Student: This site on a 2Fe-2S iron-sulfur cluster-binding protein from Actinomycetes is mostly loops, mixing acidic side chains with greasy ones. How can an antibody Fv satisfy both?

The target: MGFGEVADGGFEVVLARSAHTVTVTPGESILDALEARGVDAPWMCRSGICGTCETAVIEGDPDHRDNVLSDAERAAGRSIMLCVSRSLSGRLVLDL

The starting Fv: VH: EVQLVESGGGLVQPGGSLRLSCAASGFTLSRHLMSWVRQAPGKGLEWVSVILVSGGTHYADSVKGRFTISRHNSKNTLYLQMNSLRAEDTAVYYCARQGSQLGVWGQGTTVTVSS VL: DIVMTQSPSFLSASVGDRVTITCRASQGINYALAWYQQKPGKAPKLLIYAADNLQSGVPSRFSGSGSGTEFTLTISSLQPEDFATYYCQQLFDISGYTFGQGTKLEIK

Here is the predicted structure of the unmutated complex.
Amino acid sequence: MGFGEVADGGFEVVLARSAHTVTVTPGESILDALEARGVDAPWMCRSGICGTCETAVIEGDPDHRDNVLSDAERAAGRSIMLCVSRSLSGRLVLDL
Amino acid sequence: EVQLVESGGGLVQPGGSLRLSCAASGFTLSRHLMSWVRQAPGKGLEWVSVILVSGGTHYADSVKGRFTISRHNSKNTLYLQMNSLRAEDTAVYYCARQGSQLGVWGQGTTVTVSS
Amino acid sequence: DIVMTQSPSFLSASVGDRVTITCRASQGINYALAWYQQKPGKAPKLLIYAADNLQSGVPSRFSGSGSGTEFTLTISSLQPEDFATYYCQQLFDISGYTFGQGTKLEIK
Repeated sequence: MGFGEVADGGFEVVLARSAHTVTVTPGESILDALEARGVDAPWMCRSGICGTCETAVIEGDPDHRDNVLSDAERAAGRSIMLCVSRSLSGRLVLDL
Repeated sequence: EVQLVESGGGLVQPGGSLRLSCAASGFTLSRHLMSWVRQAPGKGLEWVSVILVSGGTHYADSVKGRFTISRHNSKNTLYLQMNSLRAEDTAVYYCARQGSQLGVWGQGTTVTVSS
Repeated sequence: DIVMTQSPSFLSASVGDRVTITCRASQGINYALAWYQQKPGKAPKLLIYAADNLQSGVPSRFSGSGSGTEFTLTISSLQPEDFATYYCQQLFDISGYTFGQGTKLEIK
């Protein structure tokens, strides 16, 4: 068990287009953390089922918790649902 | 200014094919969920298809196996290939970036399927 | 498919009236609901997303509420430009983002 898997569950998100870094704490989603920083991102259900918050992943290993992507799409790691999914890596780079 | 412009509609016989295009400007189309929605004359809105950021696709049961949604990222254009057309496919077809605060619709293109 | 049922299908009202339109889903859809306004010959316009969030540029007289299976769109004081057809859409099930049948709102 690594540092970010249990104790703090936190990780960093880098917004590739603005070069800002946002820390995501265990108690919040990526979407919550982005909103707290004033970053406007798409959302609808906040439950991982509608697909509206899907965002491209440039770098990092998503921890997929959605019910939208296929198994192949999850394995490819090229996108993530901001409202529910997290990171297996300490850092994700998103196309935001 | 964010804009979607559909084209490619027209008159076609049953069993025929058409390809609709939707040119996006003011945003990068491949970063968003994109849908086709249709409206038959005098009728309500009917969702047709969606393409995900990942490239995954979903279709209404009424069009599965006959319609294919796709995109060309460098042209910033969404497509709907419609095959085996039926009279009930007659509608205005809208391209939409829908379901969020980023939602926007095109003005539509008309498809008429008639003998 | 999740069936979306709007009521009423047709509504006649006067300028200044408070109007409520309802939308019922055949199963729970949490908050994954949008409301649209459509005028004749025009594309639909997004009013409300995620059940109760007002889209930018939409007048504050429009509001949405509800969750699960029952949702409402309210216009607090009807204006002449609000006479249109209104649709709800569920965005819960990506395999079929179904619409309600529409509610036509006309001048009394």

Tutor: It must bury the greasy groups without stranding the charges. Every structure and binding effect here comes from computation, not experiment. Numbering is sequential along each chain. HC and LC mark the antibody's heavy and light chains, and unlabelled residues are the target's. The template is the best design so far.

Student: HC L52 grazes E54, V68, L69 and E73, while LC F92 rests on I49. Briefly: HC L52N with LC F92R, and binding?

Tutor: Predicted to impair it badly, leaving no reliable pose. Arginine may suit greasy I49 poorly, but either mutation could be responsible.

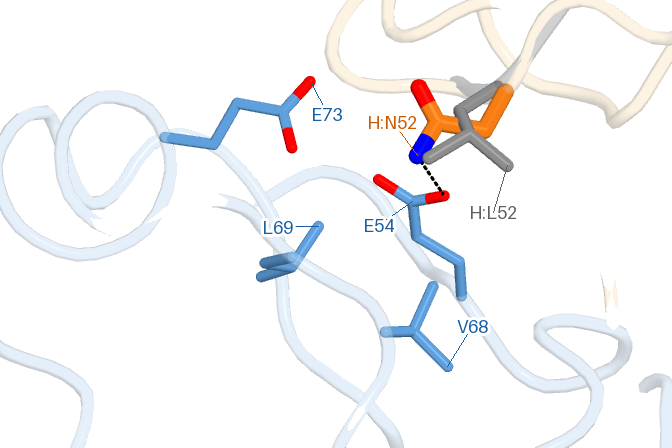
HC L52N near E54, V68, L69 and E73, with the old side chain gray, the new orange and target residues blue. Here and below, any dashes link polar atoms that lie close in one sampled model; a bond that most other predictions lack is treated as absent in the text.

Student: HC S54 hydrogen-bonds to E54 and E73. How would you characterise the impact of HC S54K on the bound state?

Tutor: The modelled complex is greatly destabilised, with no dependable placement. Lysine complements those acids in charge, so its length is the likelier problem.

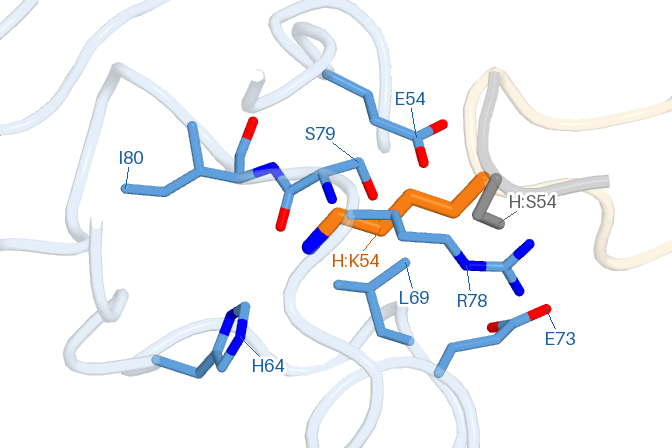
HC S54K overlaid on the template's pose, near E54 and E73.

Student: HC L33 lies against G51. HC V53 touches A56 and makes a backbone hydrogen bond with E54. What's the verdict on HC L33S plus HC V53Y?

Tutor: Very unfavourable for predicted binding, and the pose becomes uncertain. Serine may leave a gap, or tyrosine may crowd the target's strand.

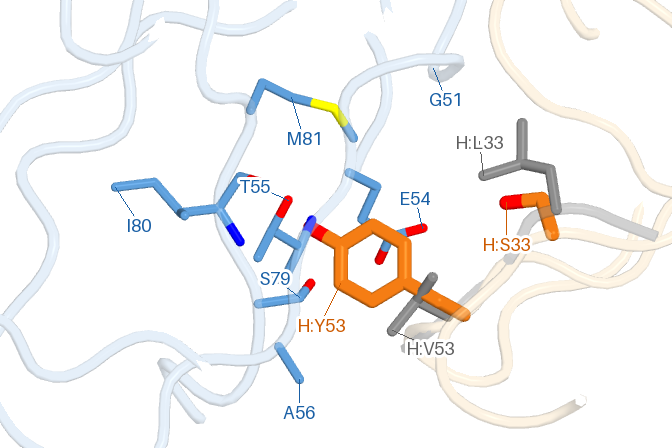
HC L33S and HC V53Y overlaid on the template's pose, near G51, E54 and A56.

Student: HC R31 forms a salt bridge with D95, despite nearby R17. What do HC R31P and HC L52V, at that grazing leucine, do to affinity?

Tutor: Lower it sharply, by prediction, with no convincing pose. Proline cannot keep the bridge and restricts the backbone, though valine may contribute too.

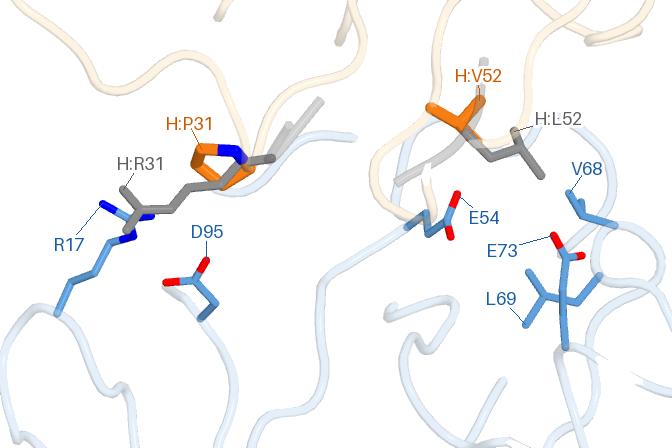
HC R31P and HC L52V, with R17, D95, E54 and E73.

Student: LC A50 nestles against W43 and M44. Does LC A50L weaken the interaction when paired with HC L33N, at the G51 contact?

Tutor: Yes, severely in the model, which finds no trustworthy arrangement. Leucine may overfill alanine's space, or polar asparagine may replace the HC leucine poorly.

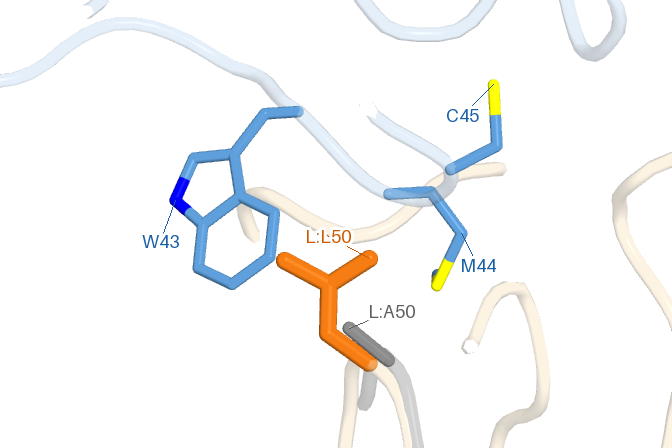
LC A50L overlaid on the template's pose, near W43 and M44.

Student: HC S54 bonds to both glutamates, and LC L33 brushes M44. Briefly: HC S54D with LC L33F?

Tutor: Expected binding is heavily impaired, and no pose is secure. Aspartate beside two acids invites repulsion, though phenylalanine could also disturb the LC's packing.

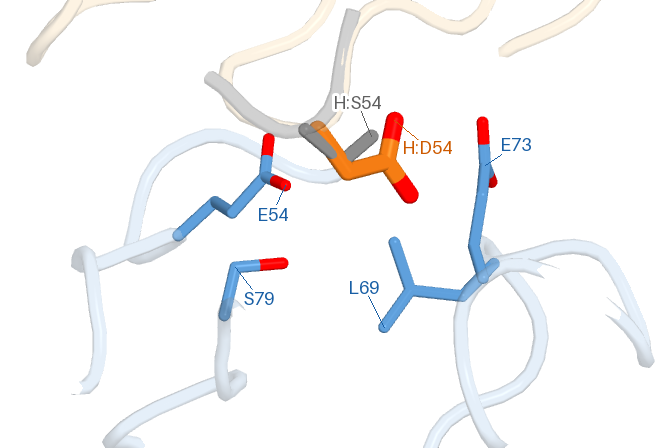
HC S54D overlaid on the template's pose, near E54 and E73.

Student: HC Q101 hydrogen-bonds to D40 and the A41 backbone. How does the bound state respond to HC Q101R plus HC S54R, at that same serine?

Tutor: It is strongly destabilised in the prediction, with no settled pose. Both arginines have acids nearby, but attraction presumably cannot help a side chain that doesn't fit.

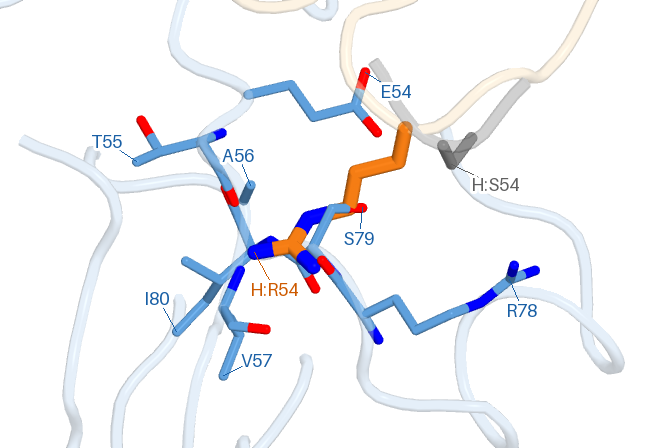
HC S54R overlaid on the template's pose, near E54 and A56.

Student: LC L91 presses on M44, and LC Y97 hydrogen-bonds to the C50 backbone. Your verdict on LC L91V with LC Y97L?

Tutor: Highly unfavourable, with much weaker computed binding and no credible pose. Both side chains shrink, perhaps leaving this loop unsupported.

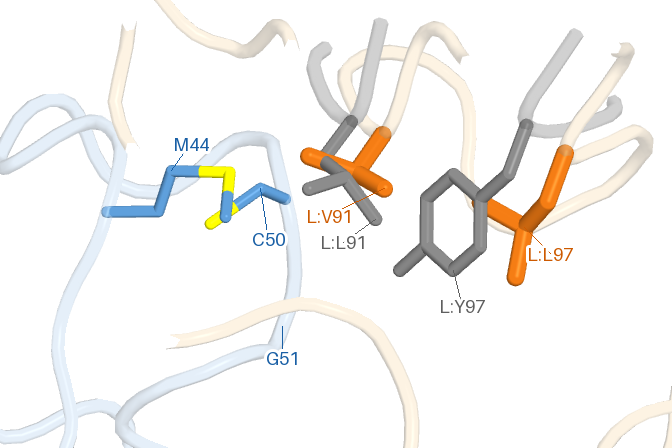
LC L91V and LC Y97L, with M44, C50 and G51.

Student: The backbone of HC G56 hydrogen-bonds to E73. What does HC G56A do to affinity?

Tutor: Lowers it, the model says. Alanine only skims E73, and HC S54 loses its bond to that acid too, although HC L52 now meets E54. The added methyl probably shifts a loop shaped around glycine.

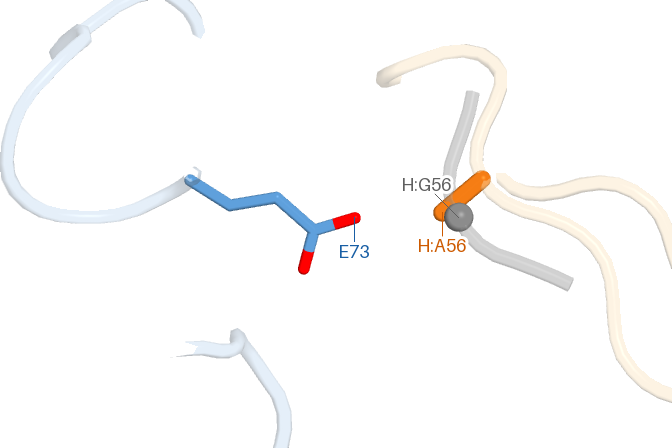
HC G56A beside E73.

Student: HC S100 lightly touches P42, W43, M44 and T52. Does HC S100I weaken the interaction, together with HC S54E between the glutamates?

Tutor: Yes, drastically by prediction, and the pose is unresolved. Glutamate brings both length and repulsion to HC 54, while isoleucine's share cannot be separated.

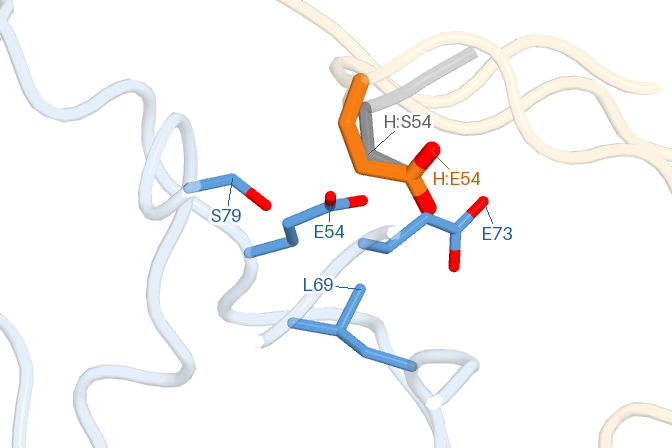
HC S54E overlaid on the template's pose, near E54 and E73.

Student: LC F92 rests on I49. Briefly: LC F92I and binding?

Tutor: No real predicted effect, so the template stays. Isoleucine still covers I49, though LC N53 slips off W43. A greasy side chain apparently suffices here, without a ring.

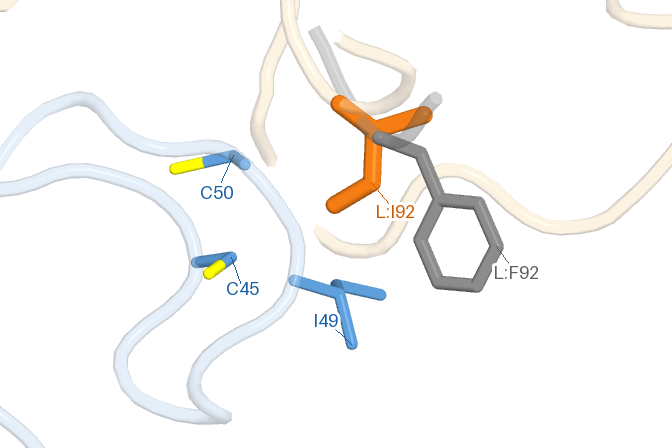
LC F92I, with C45, I49 and C50.

Student: HC L52 still only grazes E54, V68, L69 and E73. How would you characterise the impact of HC L52R?

Tutor: The modelled bound state is stabilised, and this mutant becomes the template. Arginine forms salt bridges with E54 and E73 and lies against V68, so it probably serves both the acidic and the greasy neighbours. HC S100 gains a backbone hydrogen bond with W43 and HC L33 moves from G51 to T52, while HC V53 loses its bond to E54.

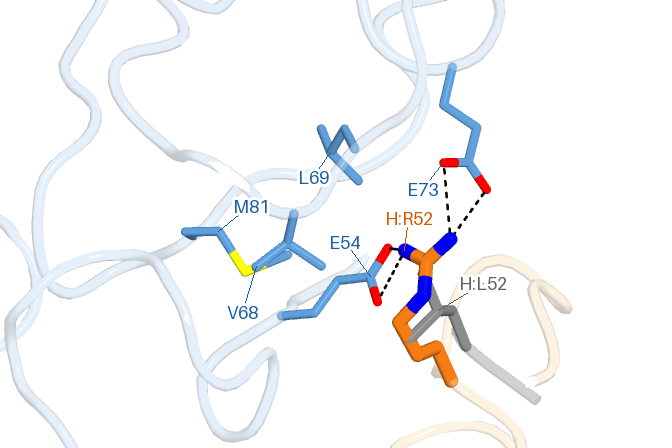
HC L52R, with E54, V68 and E73.

Student: LC N53 now hardly reaches W43, and LC Y97 bonds to the C50 backbone. What's the verdict on LC N53L with LC Y97F?

Tutor: Favourable: predicted binding improves, and both join the template. Leucine settles on W43, phenylalanine rests on C50, and HC L33 regains G51. Nonpolar contact may outweigh the lost hydroxyl bond, but neither mutation earns the credit alone.

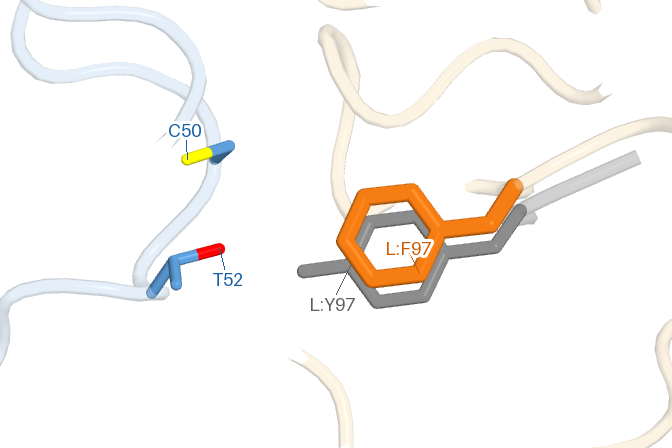
LC Y97F, with C50 and T52.

Student: HC S100 holds W43 through packing and that backbone bond, and LC F97 covers C50. What do HC S100R and LC F97L do to affinity?

Tutor: Reduce it greatly, as computed. Arginine bridges to D40 and still touches W43, but the backbone bond goes. Leucine makes no lasting target contact, HC L33 leaves G51, and LC F92 loses a contact with C45. One new salt bridge seemingly cannot repay all that.

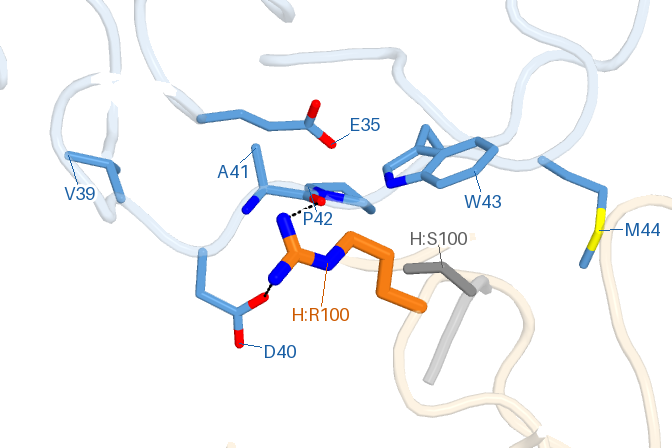
HC S100R, with D40, P42 and W43.

Student: HC R52 bridges both glutamates, while HC Q101 now just brushes D40 and W43. Does HC R52D with HC Q101R weaken the interaction?

Tutor: Yes, the predicted loss is large, with no believable pose. Reversing the charge facing E54 and E73 is the natural suspect, though HC Q101R appears in an earlier poor mutant too.

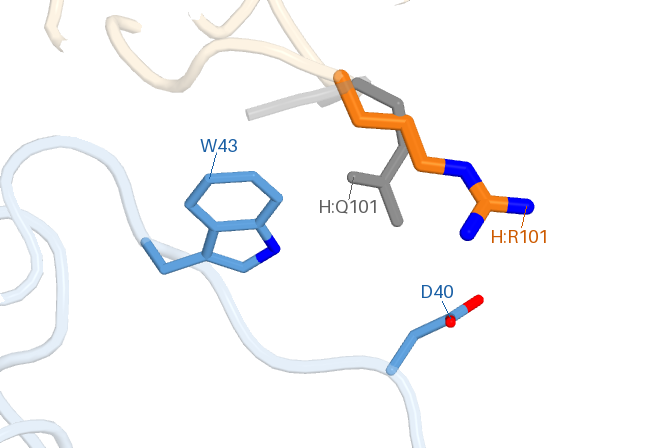
HC Q101R overlaid on the template's pose, near D40 and W43.

Student: LC A50 and LC L53 both lean on W43. Briefly: LC A50T with LC L53I?

Tutor: Expected to impair binding. Threonine touches W43 and M44, and LC I94 gains a backbone bond with I49, but the new isoleucine loses hold of the target. Branching close to the backbone may fit poorly beside the tryptophan.

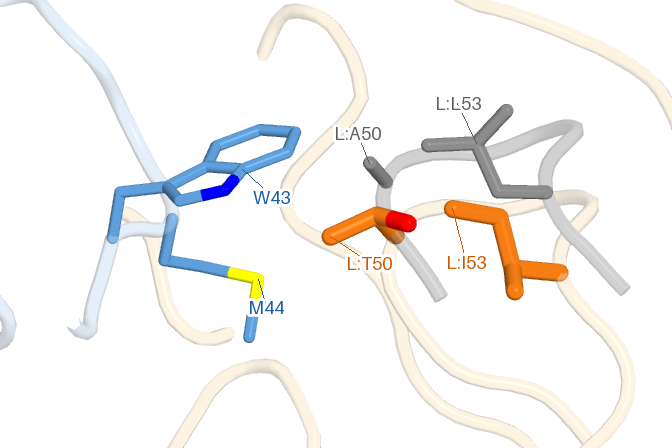
LC A50T and LC L53I, with W43 and M44.

Student: HC S54 hydrogen-bonds to E54 and E73, and LC L53 lies on W43. How would you characterise HC S54G combined with LC L53N?

Tutor: The predicted bound state is stabilised, so both are kept. Glycine bonds to E54 through its backbone, and HC R52 now packs against that acid. The restored asparagine scarcely meets W43, but LC Y49 takes up contact there. Removing the serine side chain may give the arginine room, although the two mutations' effects cannot be separated.

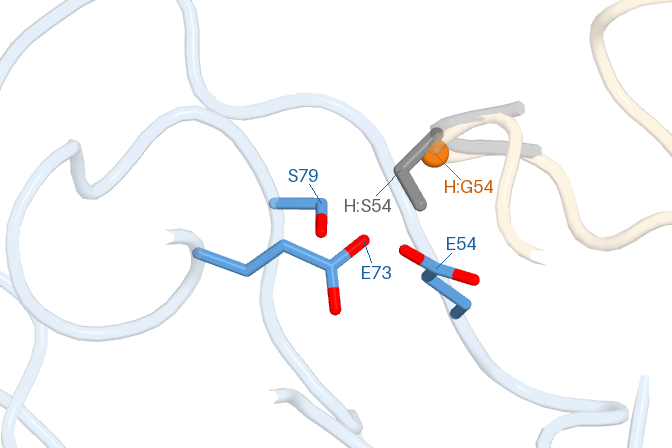
HC S54G, with E54, E73 and S79.

Student: Which design comes out best overall?

Tutor: That last mutant, carrying HC L52R, HC S54G and LC Y97F. Its predicted binding is far better than the start's, and its modelled interface is confident.

Its sequence: VH: EVQLVESGGGLVQPGGSLRLSCAASGFTLSRHLMSWVRQAPGKGLEWVSVIRVGGGTHYADSVKGRFTISRHNSKNTLYLQMNSLRAEDTAVYYCARQGSQLGVWGQGTTVTVSS VL: DIVMTQSPSFLSASVGDRVTITCRASQGINYALAWYQQKPGKAPKLLIYAADNLQSGVPSRFSGSGSGTEFTLTISSLQPEDFATYYCQQLFDISGFTFGQGTKLEIK

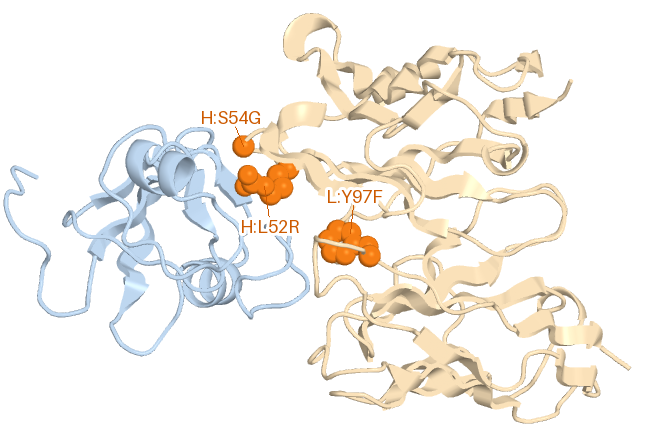
The final complex, with the target pale blue, the binder pale orange and side chains differing from the start as orange spheres.

Student: So what does this target want from a binder?

Tutor: At E54 and E73, the predictions favour arginine at HC 52, the only substitution that helps when made alone. Around it they favour small residues: glycine or serine at HC 54, and glycine at HC 56.

Along the loop from P42 to T52, they favour mostly nonpolar cover: HC L102 on P42, LC Y49 and LC A50 on W43, LC L91 on M44, phenylalanine or isoleucine at LC 92 on I49, an aromatic ring at LC 97 by C50, and HC L33 on G51 and T52. The best model also keeps HC R31 paired with D95, and HC S100 bonded to the W43 backbone.

They argue against either charge at HC 54 and, less firmly because the mutations come paired, against an acid at HC 52, polar residues at HC 33, leucine at LC 97, arginine at HC 101, and extra bulk at LC 50 or HC 100. An opposite charge nearby seems to pay only where the side chain also fits.